# Editing an antibody Fv against the protease Prp

The target was the ribosomal processing cysteine protease Prp from Eubacteriaceae.

Target sequence: MIQINVWEDEEQKIKKFLVKGHAGYGEEGWDIVCSAVSALTIATLNGLTEYVSIPLDIEIEDGYVYCAITTKMSKLQTIQSQAILQTMKLAFENIVDEYGEYVKMDKMKI

Starting Fv, with heavy (HC) and light (LC) chains each numbered sequentially: VH: QVQLQESGAEVMKPGASVKISCKATGYTFTDYDLEWMKQRPGGGLEYIGEIDPEDGKTYYNEKFKGKATFTADTSSNTAYMQLSSLTSEDSAVYYCARDENGAEYWGQGTTLTVSS VL: DIELTQSPATLSVTPGDSVSLSCRASQSITKNLHWYQQKSHEPPRLLIKYATTLESGIPSRFSGSGSGTDFTLSINSVETEDFGMYFCGQWTLDSVTFGGGTKLEIK

This is the structural model for those sequences.
Amino acid sequence: MIQINVWEDEEQKIKKFLVKGHAGYGEEGWDIVCSAVSALTIATLNGLTEYVSIPLDIEIEDGYVYCAITTKMSKLQTIQSQAILQTMKLAFENIVDEYGEYVKMDKMKI
Amino acid sequence: QVQLQESGAEVMKPGASVKISCKATGYTFTDYDLEWMKQRPGGGLEYIGEIDPEDGKTYYNEKFKGKATFTADTSSNTAYMQLSSLTSEDSAVYYCARDENGAEYWGQGTTLTVSS
Amino acid sequence: DIELTQSPATLSVTPGDSVSLSCRASQSITKNLHWYQQKSHEPPRLLIKYATTLESGIPSRFSGSGSGTDFTLSINSVETEDFGMYFCGQWTLDSVTFGGGTKLEIK
């Protein structure tokens, strides 16, 4: 089971997220659910660090990715980061809808 | 060219109020937060707070709550900081700055002198 | 609040020397640290953003390093135009704070 936690503020802006566990849909290296979640997670991290160019509090280990925004962001950086993060959240929701036996997502308040 | 033009130097008496302006040119005024900083004689820089010109939302450093009040006029692309109940501790140079990647553009500074 | 401590307070050097300026944060700020130059009667000028990224138009003799709590601004072969004050500043969600500055002066 992959557990996804997304923390939102009062304006529903994403400030941090956690992706942990393994889907168990297929064999290691051939699990399309793990691959889809991993690709979205990595693309999101790269978009925030390389395109928006903000530092992140990141912890990455096997079966564990944590990301938090602790930078006071400009208005432009806020718009850009939320577009990337909300895209990630929507894609995760679609995966949960299709593979809900292997992936779940909880929305948390900050 | 991004430019922030502040109003001229002010000499004020204790207990008065002053309003410092910051006119923005060379960019879309409502796209960026505008920050205010204080620099006392001796060089120490302090963050006073910021305003989002699009909706008027403000944030104030606790030290300056009740001292500073921010407004913005989108028709003139001008931000304002009012300082109230002036004391000699308010004598400083005041800067406005545009907030992107840690204040990339600064106004020229407004010198405020509070003396009896 | 996060305190930034700059050292030394003053550096006296000859043009052509290479120097390093220190900024230490009271707690980890990751790479949320910016370096500014300020000359007399001028506003601060951004040199380095996010500890290591050189701002557009700044000469390549300036560089930044560090992460967490310890940060360094390096100037390779100081030029006469480089003399003045240098500040570090940080923008985290909890606070915006500045160091006390390092004065770079001609020996």

All structures and binding changes here were computed, not measured.

## Round 1: HC D33V

HC Asp33, in CDR-H1, only grazed target Lys75. The short version for D33V: likely no change in binding, so the starting design remained the current lead. Valine packed against Lys75, whose long hydrocarbon stem suits a nonpolar neighbor, but that contact apparently added little.

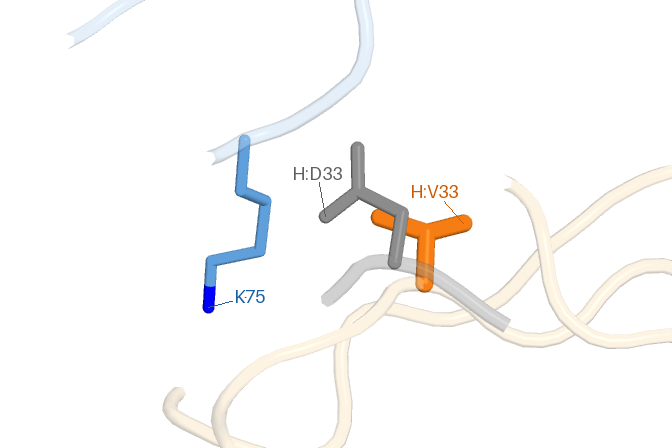
HC D33V beside target Lys75, with the old side chain in gray, the new one in orange and target residues in blue. Throughout, dashed lines are the polar contacts of just the one model drawn; the description keeps to bonds found in a majority of the models.

## Round 2: LC N32R

LC Asn32, in CDR-L1, hydrogen-bonded to target Thr71 and packed against it. With N32R in the binder, predicted affinity fell sharply, and the edit was dropped. The complex could not be modelled reliably. Arginine is much longer than asparagine and may not have fitted a site suited to a small polar group.

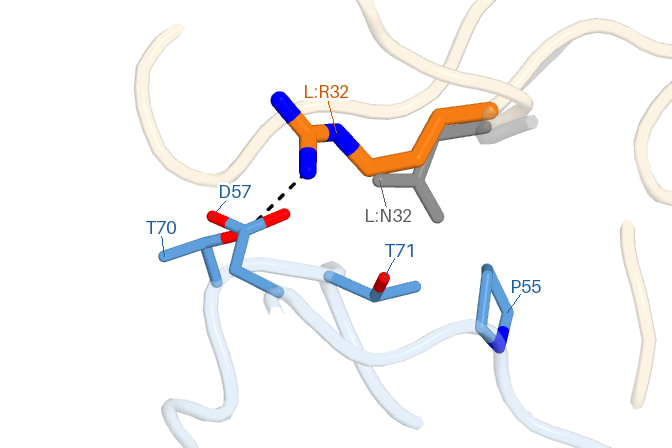
LC N32R with target Pro55, Asp57, Thr70 and Thr71.

## Round 3: LC K31L/Y50L

LC Lys31 in CDR-L1 and LC Tyr50 in CDR-L2 both rested on target Pro55, and the tyrosine also hydrogen-bonded to target Gln77. The check on K31L/Y50L showed predicted affinity down, so neither edit was kept. No dependable structure emerged. Aromatic rings stack well on proline, and leucine may have been a poor substitute, though K31L could equally have contributed.

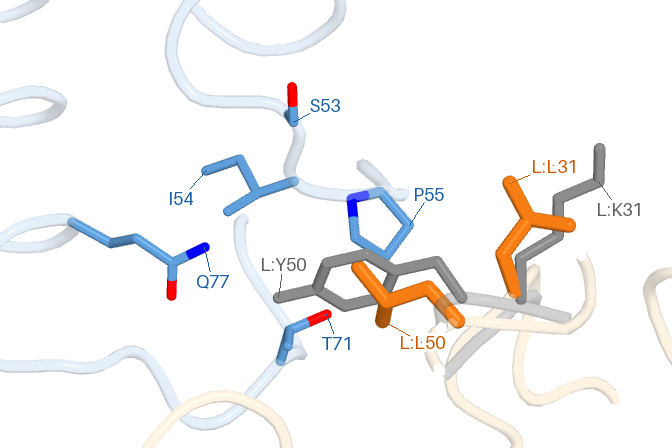
LC K31L/Y50L with target residues including Pro55, Thr71 and Gln77.

## Round 4: HC D31H/D52N

HC Asp31 in CDR-H1 brushed target Lys75, while HC Asp52 in CDR-H2 packed against that lysine and formed a salt bridge with it. On evaluation, D31H/D52N was predicted to bind more weakly than the current lead and was set aside. The new contacts were uncertain. Both edits removed negative charge near Lys75, a plausible cause of the decline.

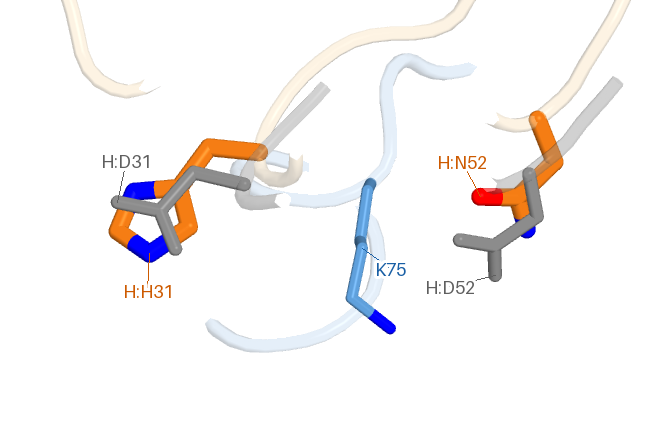
HC D31H/D52N beside target Lys75.

## Round 5: LC T30N/Y50F

LC Thr30, in CDR-L1, lightly touched target Pro55 and Asp57. LC Tyr50 lay on Pro55 and hydrogen-bonded to target Gln77. Due to T30N/Y50F, the modelled interaction was reinforced, and this design became the current lead.

LC Asn30 hydrogen-bonded to target Asp57 and the backbone of target Leu56, as suits an amide that can both donate and accept. LC Phe50 gave up the Gln77 bond but packed on both Pro55 and target Thr71. Either edit, or both, could have supplied the gain.

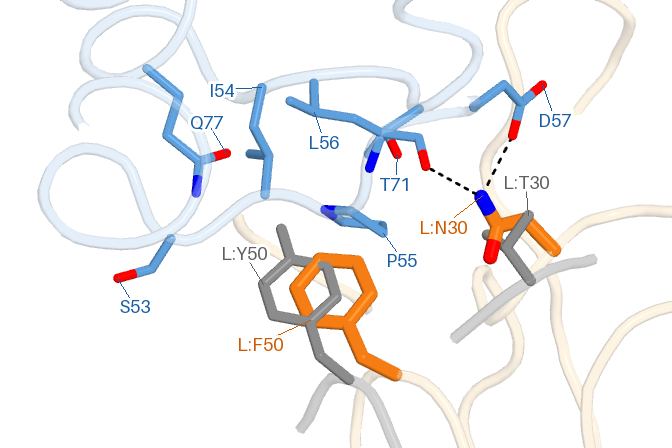
LC T30N/Y50F with target residues including Pro55, Leu56, Asp57, Thr71 and Gln77.

## Round 6: LC N32E

LC Asn32 still packed on target Thr71 and hydrogen-bonded to it. The short version for N32E: likely much worse binding, so asparagine stayed. The model could not settle on a bound arrangement. Since both positive arginine and negative glutamate fared badly, the site probably needed a compact, neutral amide more than either charge.

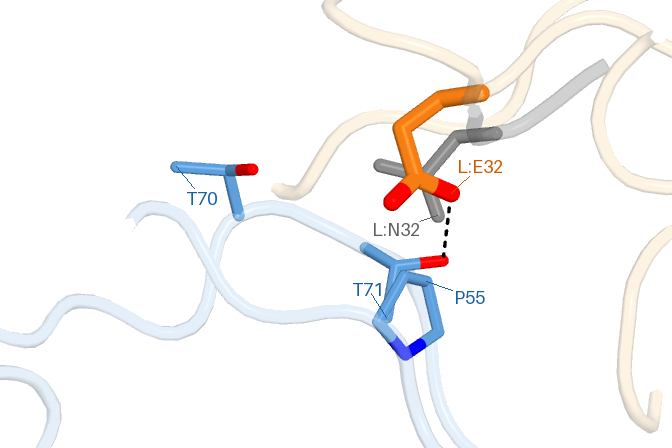
LC N32E with target Pro55, Thr70 and Thr71.

## Round 7: HC D31Y

HC Asp31 sat at the fringe of target Lys75 and Leu76. Putting D31Y into the binder lowered predicted affinity, and it was not kept. Tyrosine made the same faint contacts, and HC Glu54 gained packing on Lys75, so the contacts did not explain the loss. As in round 4, removing an acid near that lysine may have mattered.

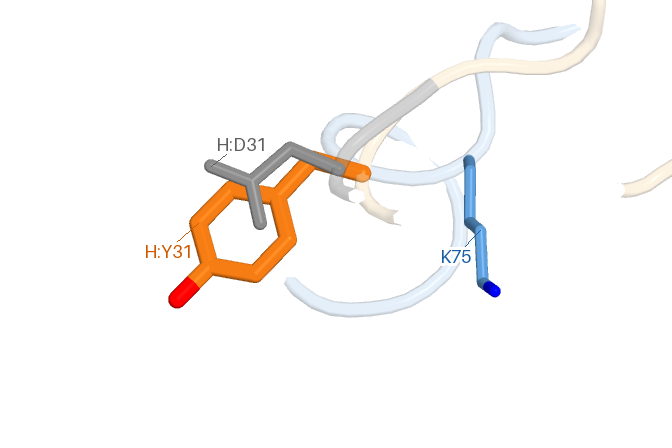
HC D31Y beside target Lys75.

## Round 8: HC K57Q and LC F50W

HC Lys57, in CDR-H2, formed a salt bridge with target Glu11, and LC Phe50 packed on target Pro55 and Thr71. The check on K57Q/F50W showed predicted affinity far down, and both edits were discarded.

Neutral HC Gln57 found no lasting partner. LC Trp50 kept Pro55 but lost Thr71, and LC Asn30 lost its bond to the target Leu56 backbone. The missing charge pair and the bulkier ring were both plausible causes.

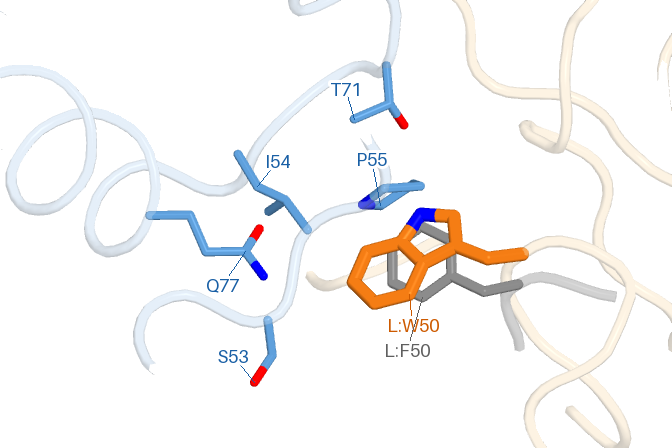
LC F50W with target residues including Pro55, Thr71 and Gln77.

## Round 9: LC F50Y/T92V

LC Phe50 lay against target Pro55 and Thr71, while LC Thr92, in CDR-L3, skimmed target Thr70 and Lys72. Once evaluated, F50Y/T92V was expected to bind more weakly than the current lead, which stayed in place.

LC Tyr50 regained the bond to target Gln77 and lost the Thr71 packing, while LC Val92 remained peripheral. Together with round 5, this hinted that the packing was worth more than the bond, although neither round changed position 50 alone.

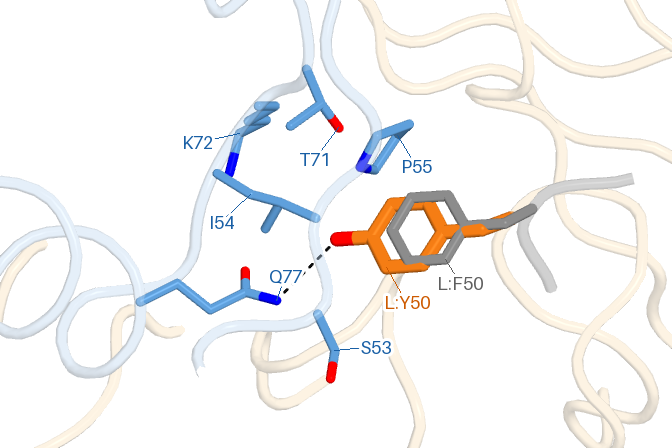
LC F50Y with target residues including Pro55, Thr71 and Gln77.

## Round 10: HC T30P and LC N32L

HC Thr30, in CDR-H1, hydrogen-bonded through its backbone to target Lys75, and LC Asn32 was bonded to target Thr71. Due to T30P/N32L, the modelled interaction was severely undermined, and neither edit was retained. No trustworthy complex resulted. Leucine is near asparagine in size but its side chain cannot hydrogen-bond, while proline may have distorted CDR-H1.

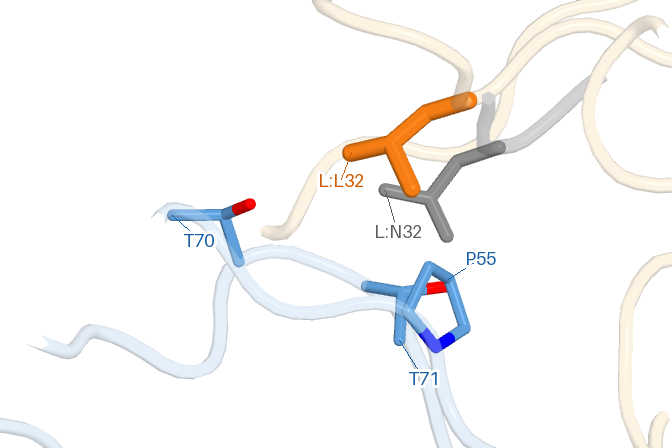
LC N32L with target Pro55, Thr70 and Thr71.

## Round 11: HC Y32H and LC N30Y

HC Tyr32, in CDR-H1, just reached target Lys75. LC Asn30 hydrogen-bonded to target Asp57 and the Leu56 backbone. The short version for Y32H/N30Y: likely worse binding, so the current lead stood.

HC His32 stayed marginal. LC Tyr30 kept the backbone bond and packed on Leu56, but lost Asp57. LC Asn32 gained a bond to target Thr70, while LC Phe50 came off target Thr71. The losses may have outweighed the gains, though the histidine could not be excluded.

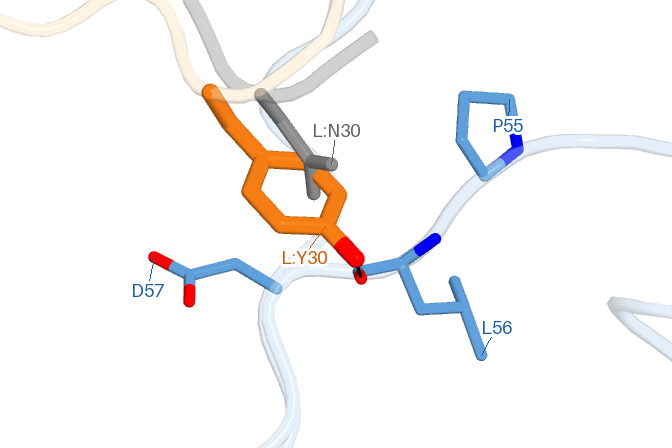
LC N30Y with target Pro55, Leu56 and Asp57.

## Round 12: HC D52K/N101K

HC Asp52 was salt-bridged to target Lys75, and HC Asn101, in CDR-H3, hydrogen-bonded to target Gln77. With D52K/N101K in the binder, predicted affinity dropped steeply, and the pair was rejected. The binding geometry was left unresolved. D52K put a positive charge where Lys75 had enjoyed a negative partner, making repulsion likely, and N101K may have disrupted the Gln77 bond.

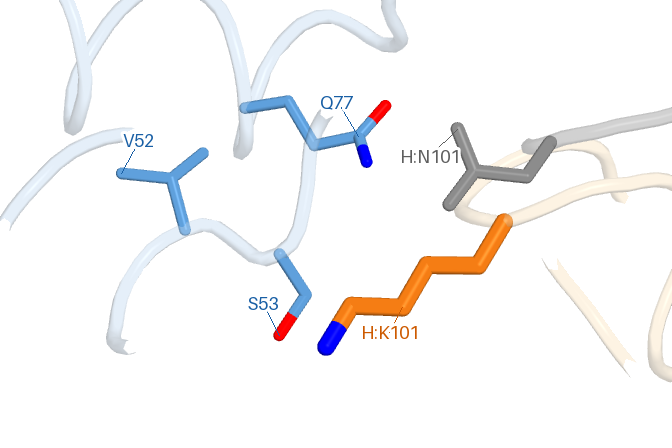
HC N101K with target Val52, Ser53 and Gln77.

## Round 13: HC E35G and LC F50P

HC Glu35, in CDR-H1, formed a salt bridge with target Lys72, and LC Phe50 covered target Pro55 and Thr71. The check on E35G/F50P showed a large fall in predicted affinity, so both original residues stayed. The predicted structure was too uncertain to read. Glycine removed an acid and proline removed an aromatic face, and either could have been costly.

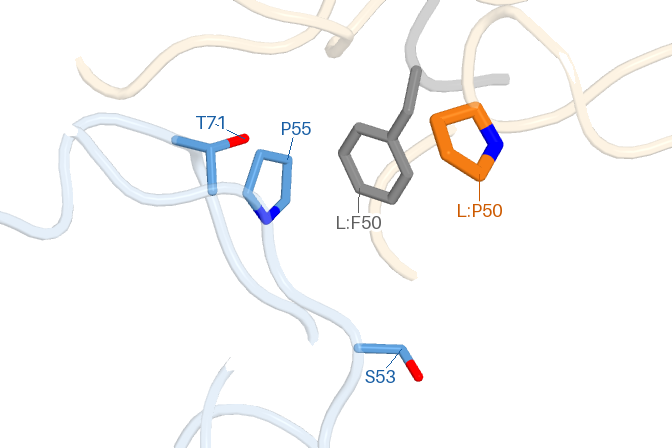
LC F50P with target Ser53, Pro55 and Thr71.

## Round 14: HC E54Q and LC T92N

HC Glu54, in CDR-H2, was salt-bridged to target Lys75, while LC Thr92 made glancing contact with target Thr70 and Lys72. On evaluation, E54Q/T92N was predicted to bind far more weakly than the current lead and went no further.

HC Gln54 offered Lys75 only a neutral hydrogen bond. LC Asn92 remained peripheral, but packing was lost between LC Phe50 and target Thr71, and between LC Val96 and Lys72. Both the lost charge and a disturbed light chain may have contributed.

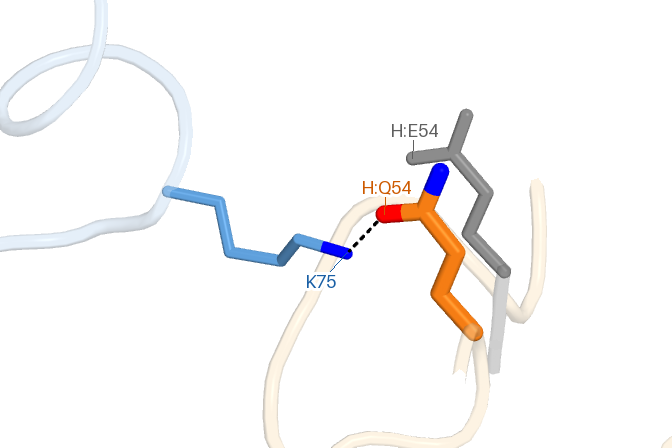
HC E54Q beside target Lys75.

## Round 15: LC L93D

LC Leu93, in CDR-L3, made a backbone-to-backbone hydrogen bond with target Thr70 and packed on Thr70 and Thr71. Due to L93D, the predicted interaction was strengthened, and this design became the current lead.

Aspartate kept the Thr70 contacts but lost Thr71, and the HC Glu35 salt bridge to target Lys72 disappeared. The contacts therefore did not explain the gain. An acid may have suited the nearby target Lys15 and Lys72, although it formed no salt bridge with them.

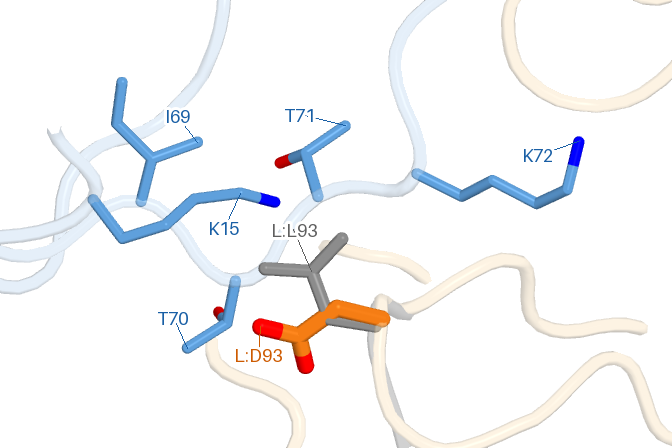
LC L93D with target Lys15, Ile69, Thr70, Thr71 and Lys72.

## Round 16: HC D33Y/A103G

HC Asp33 only grazed target Lys75, and HC Ala103, in CDR-H3, had no steady partner on the target. The short version for D33Y/A103G: likely better binding, making this the current lead.

HC Tyr33 packed on target Ser74 and Lys75, and HC Glu35 recovered its salt bridge with target Lys72. The ring reached further than the valine of round 1, which may have helped. HC Gly103 made no lasting contact but could have relaxed its loop, so the credit could not be divided.

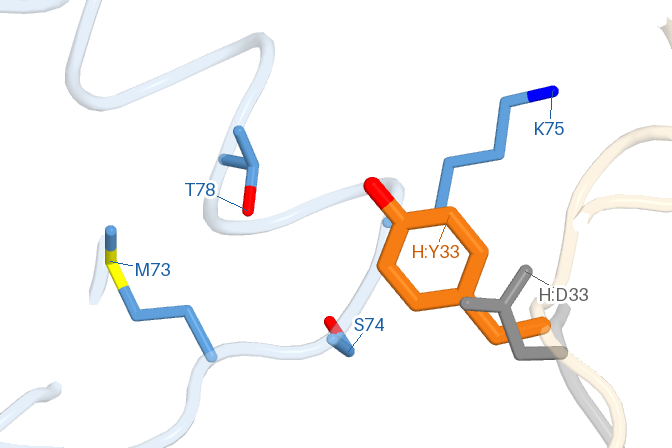
HC D33Y with target Met73, Ser74, Lys75 and Thr78.

## Round 17: HC L34M and LC W91A

HC Leu34, in CDR-H1, had no persistent target contact. LC Trp91, in CDR-L3, packed on target Lys72 and shared a backbone-to-backbone hydrogen bond with it. With L34M/W91A in the binder, predicted affinity roughly held, and the current lead was retained.

LC Ala91 kept both interactions, suggesting that the large ring was not essential. HC Met34 stayed out of contact, and HC Tyr33 lost its packing on target Ser74.

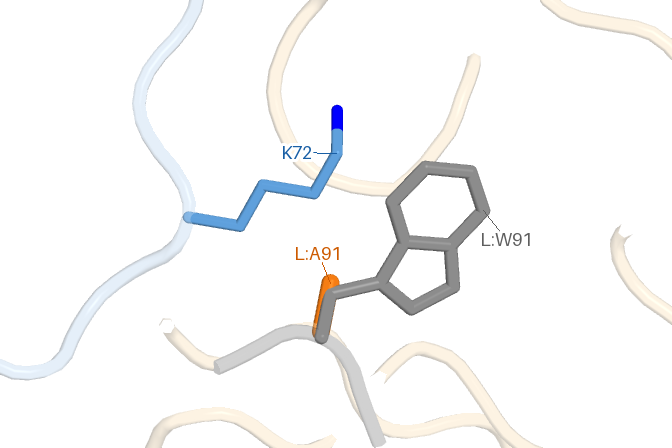
LC W91A beside target Lys72.

## The final design

The best design came from round 16 and carried HC D33Y/A103G and LC T30N/Y50F/L93D. It was predicted to bind far better than the start, with a confidently modelled interface.

Final sequence: VH: QVQLQESGAEVMKPGASVKISCKATGYTFTDYYLEWMKQRPGGGLEYIGEIDPEDGKTYYNEKFKGKATFTADTSSNTAYMQLSSLTSEDSAVYYCARDENGGEYWGQGTTLTVSS VL: DIELTQSPATLSVTPGDSVSLSCRASQSINKNLHWYQQKSHEPPRLLIKFATTLESGIPSRFSGSGSGTDFTLSINSVETEDFGMYFCGQWTDDSVTFGGGTKLEIK

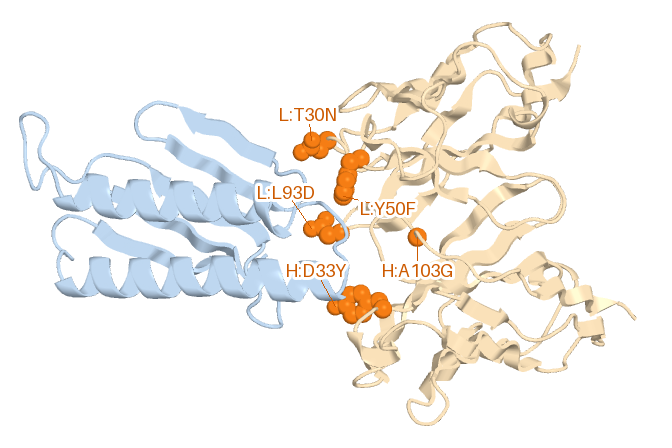
The final complex, with the target in pale blue, the binder in pale orange and side chains that differ from the start as orange spheres.

## What this target wants from a binder

The predictions favored acids around two target lysines: HC Glu35 and Glu50 at the loop residue Lys72, and HC Asp52 and Glu54 at the helical Lys75. HC Asp99, initially paired with Lys72, ended up against target Ser74 and the Lys75 backbone. The best design also had an aromatic HC Tyr33 over Ser74 and Lys75, a positive HC Lys57 opposite target Glu11, and a polar HC Asn101 at target Gln77.

On the light chain, they favored small amides, with LC Asn32 at target Thr71 and LC Asn30 at target Leu56 and Asp57, alongside LC Phe50 on target Pro55 and Thr71. CDR-L3 gripped target Thr70 and Lys72 through its backbone, supported by LC Val96 packing on Lys72. There, aspartate was preferred to leucine at LC 93, and LC 91 appeared tolerant of a small side chain.

The clearest predicted liability was replacing LC Asn32. The models also argued against tyrosine at HC 31 and, from paired edits only, against removing the charges at HC 35, 52, 54 and 57 or moving away from phenylalanine at LC 50.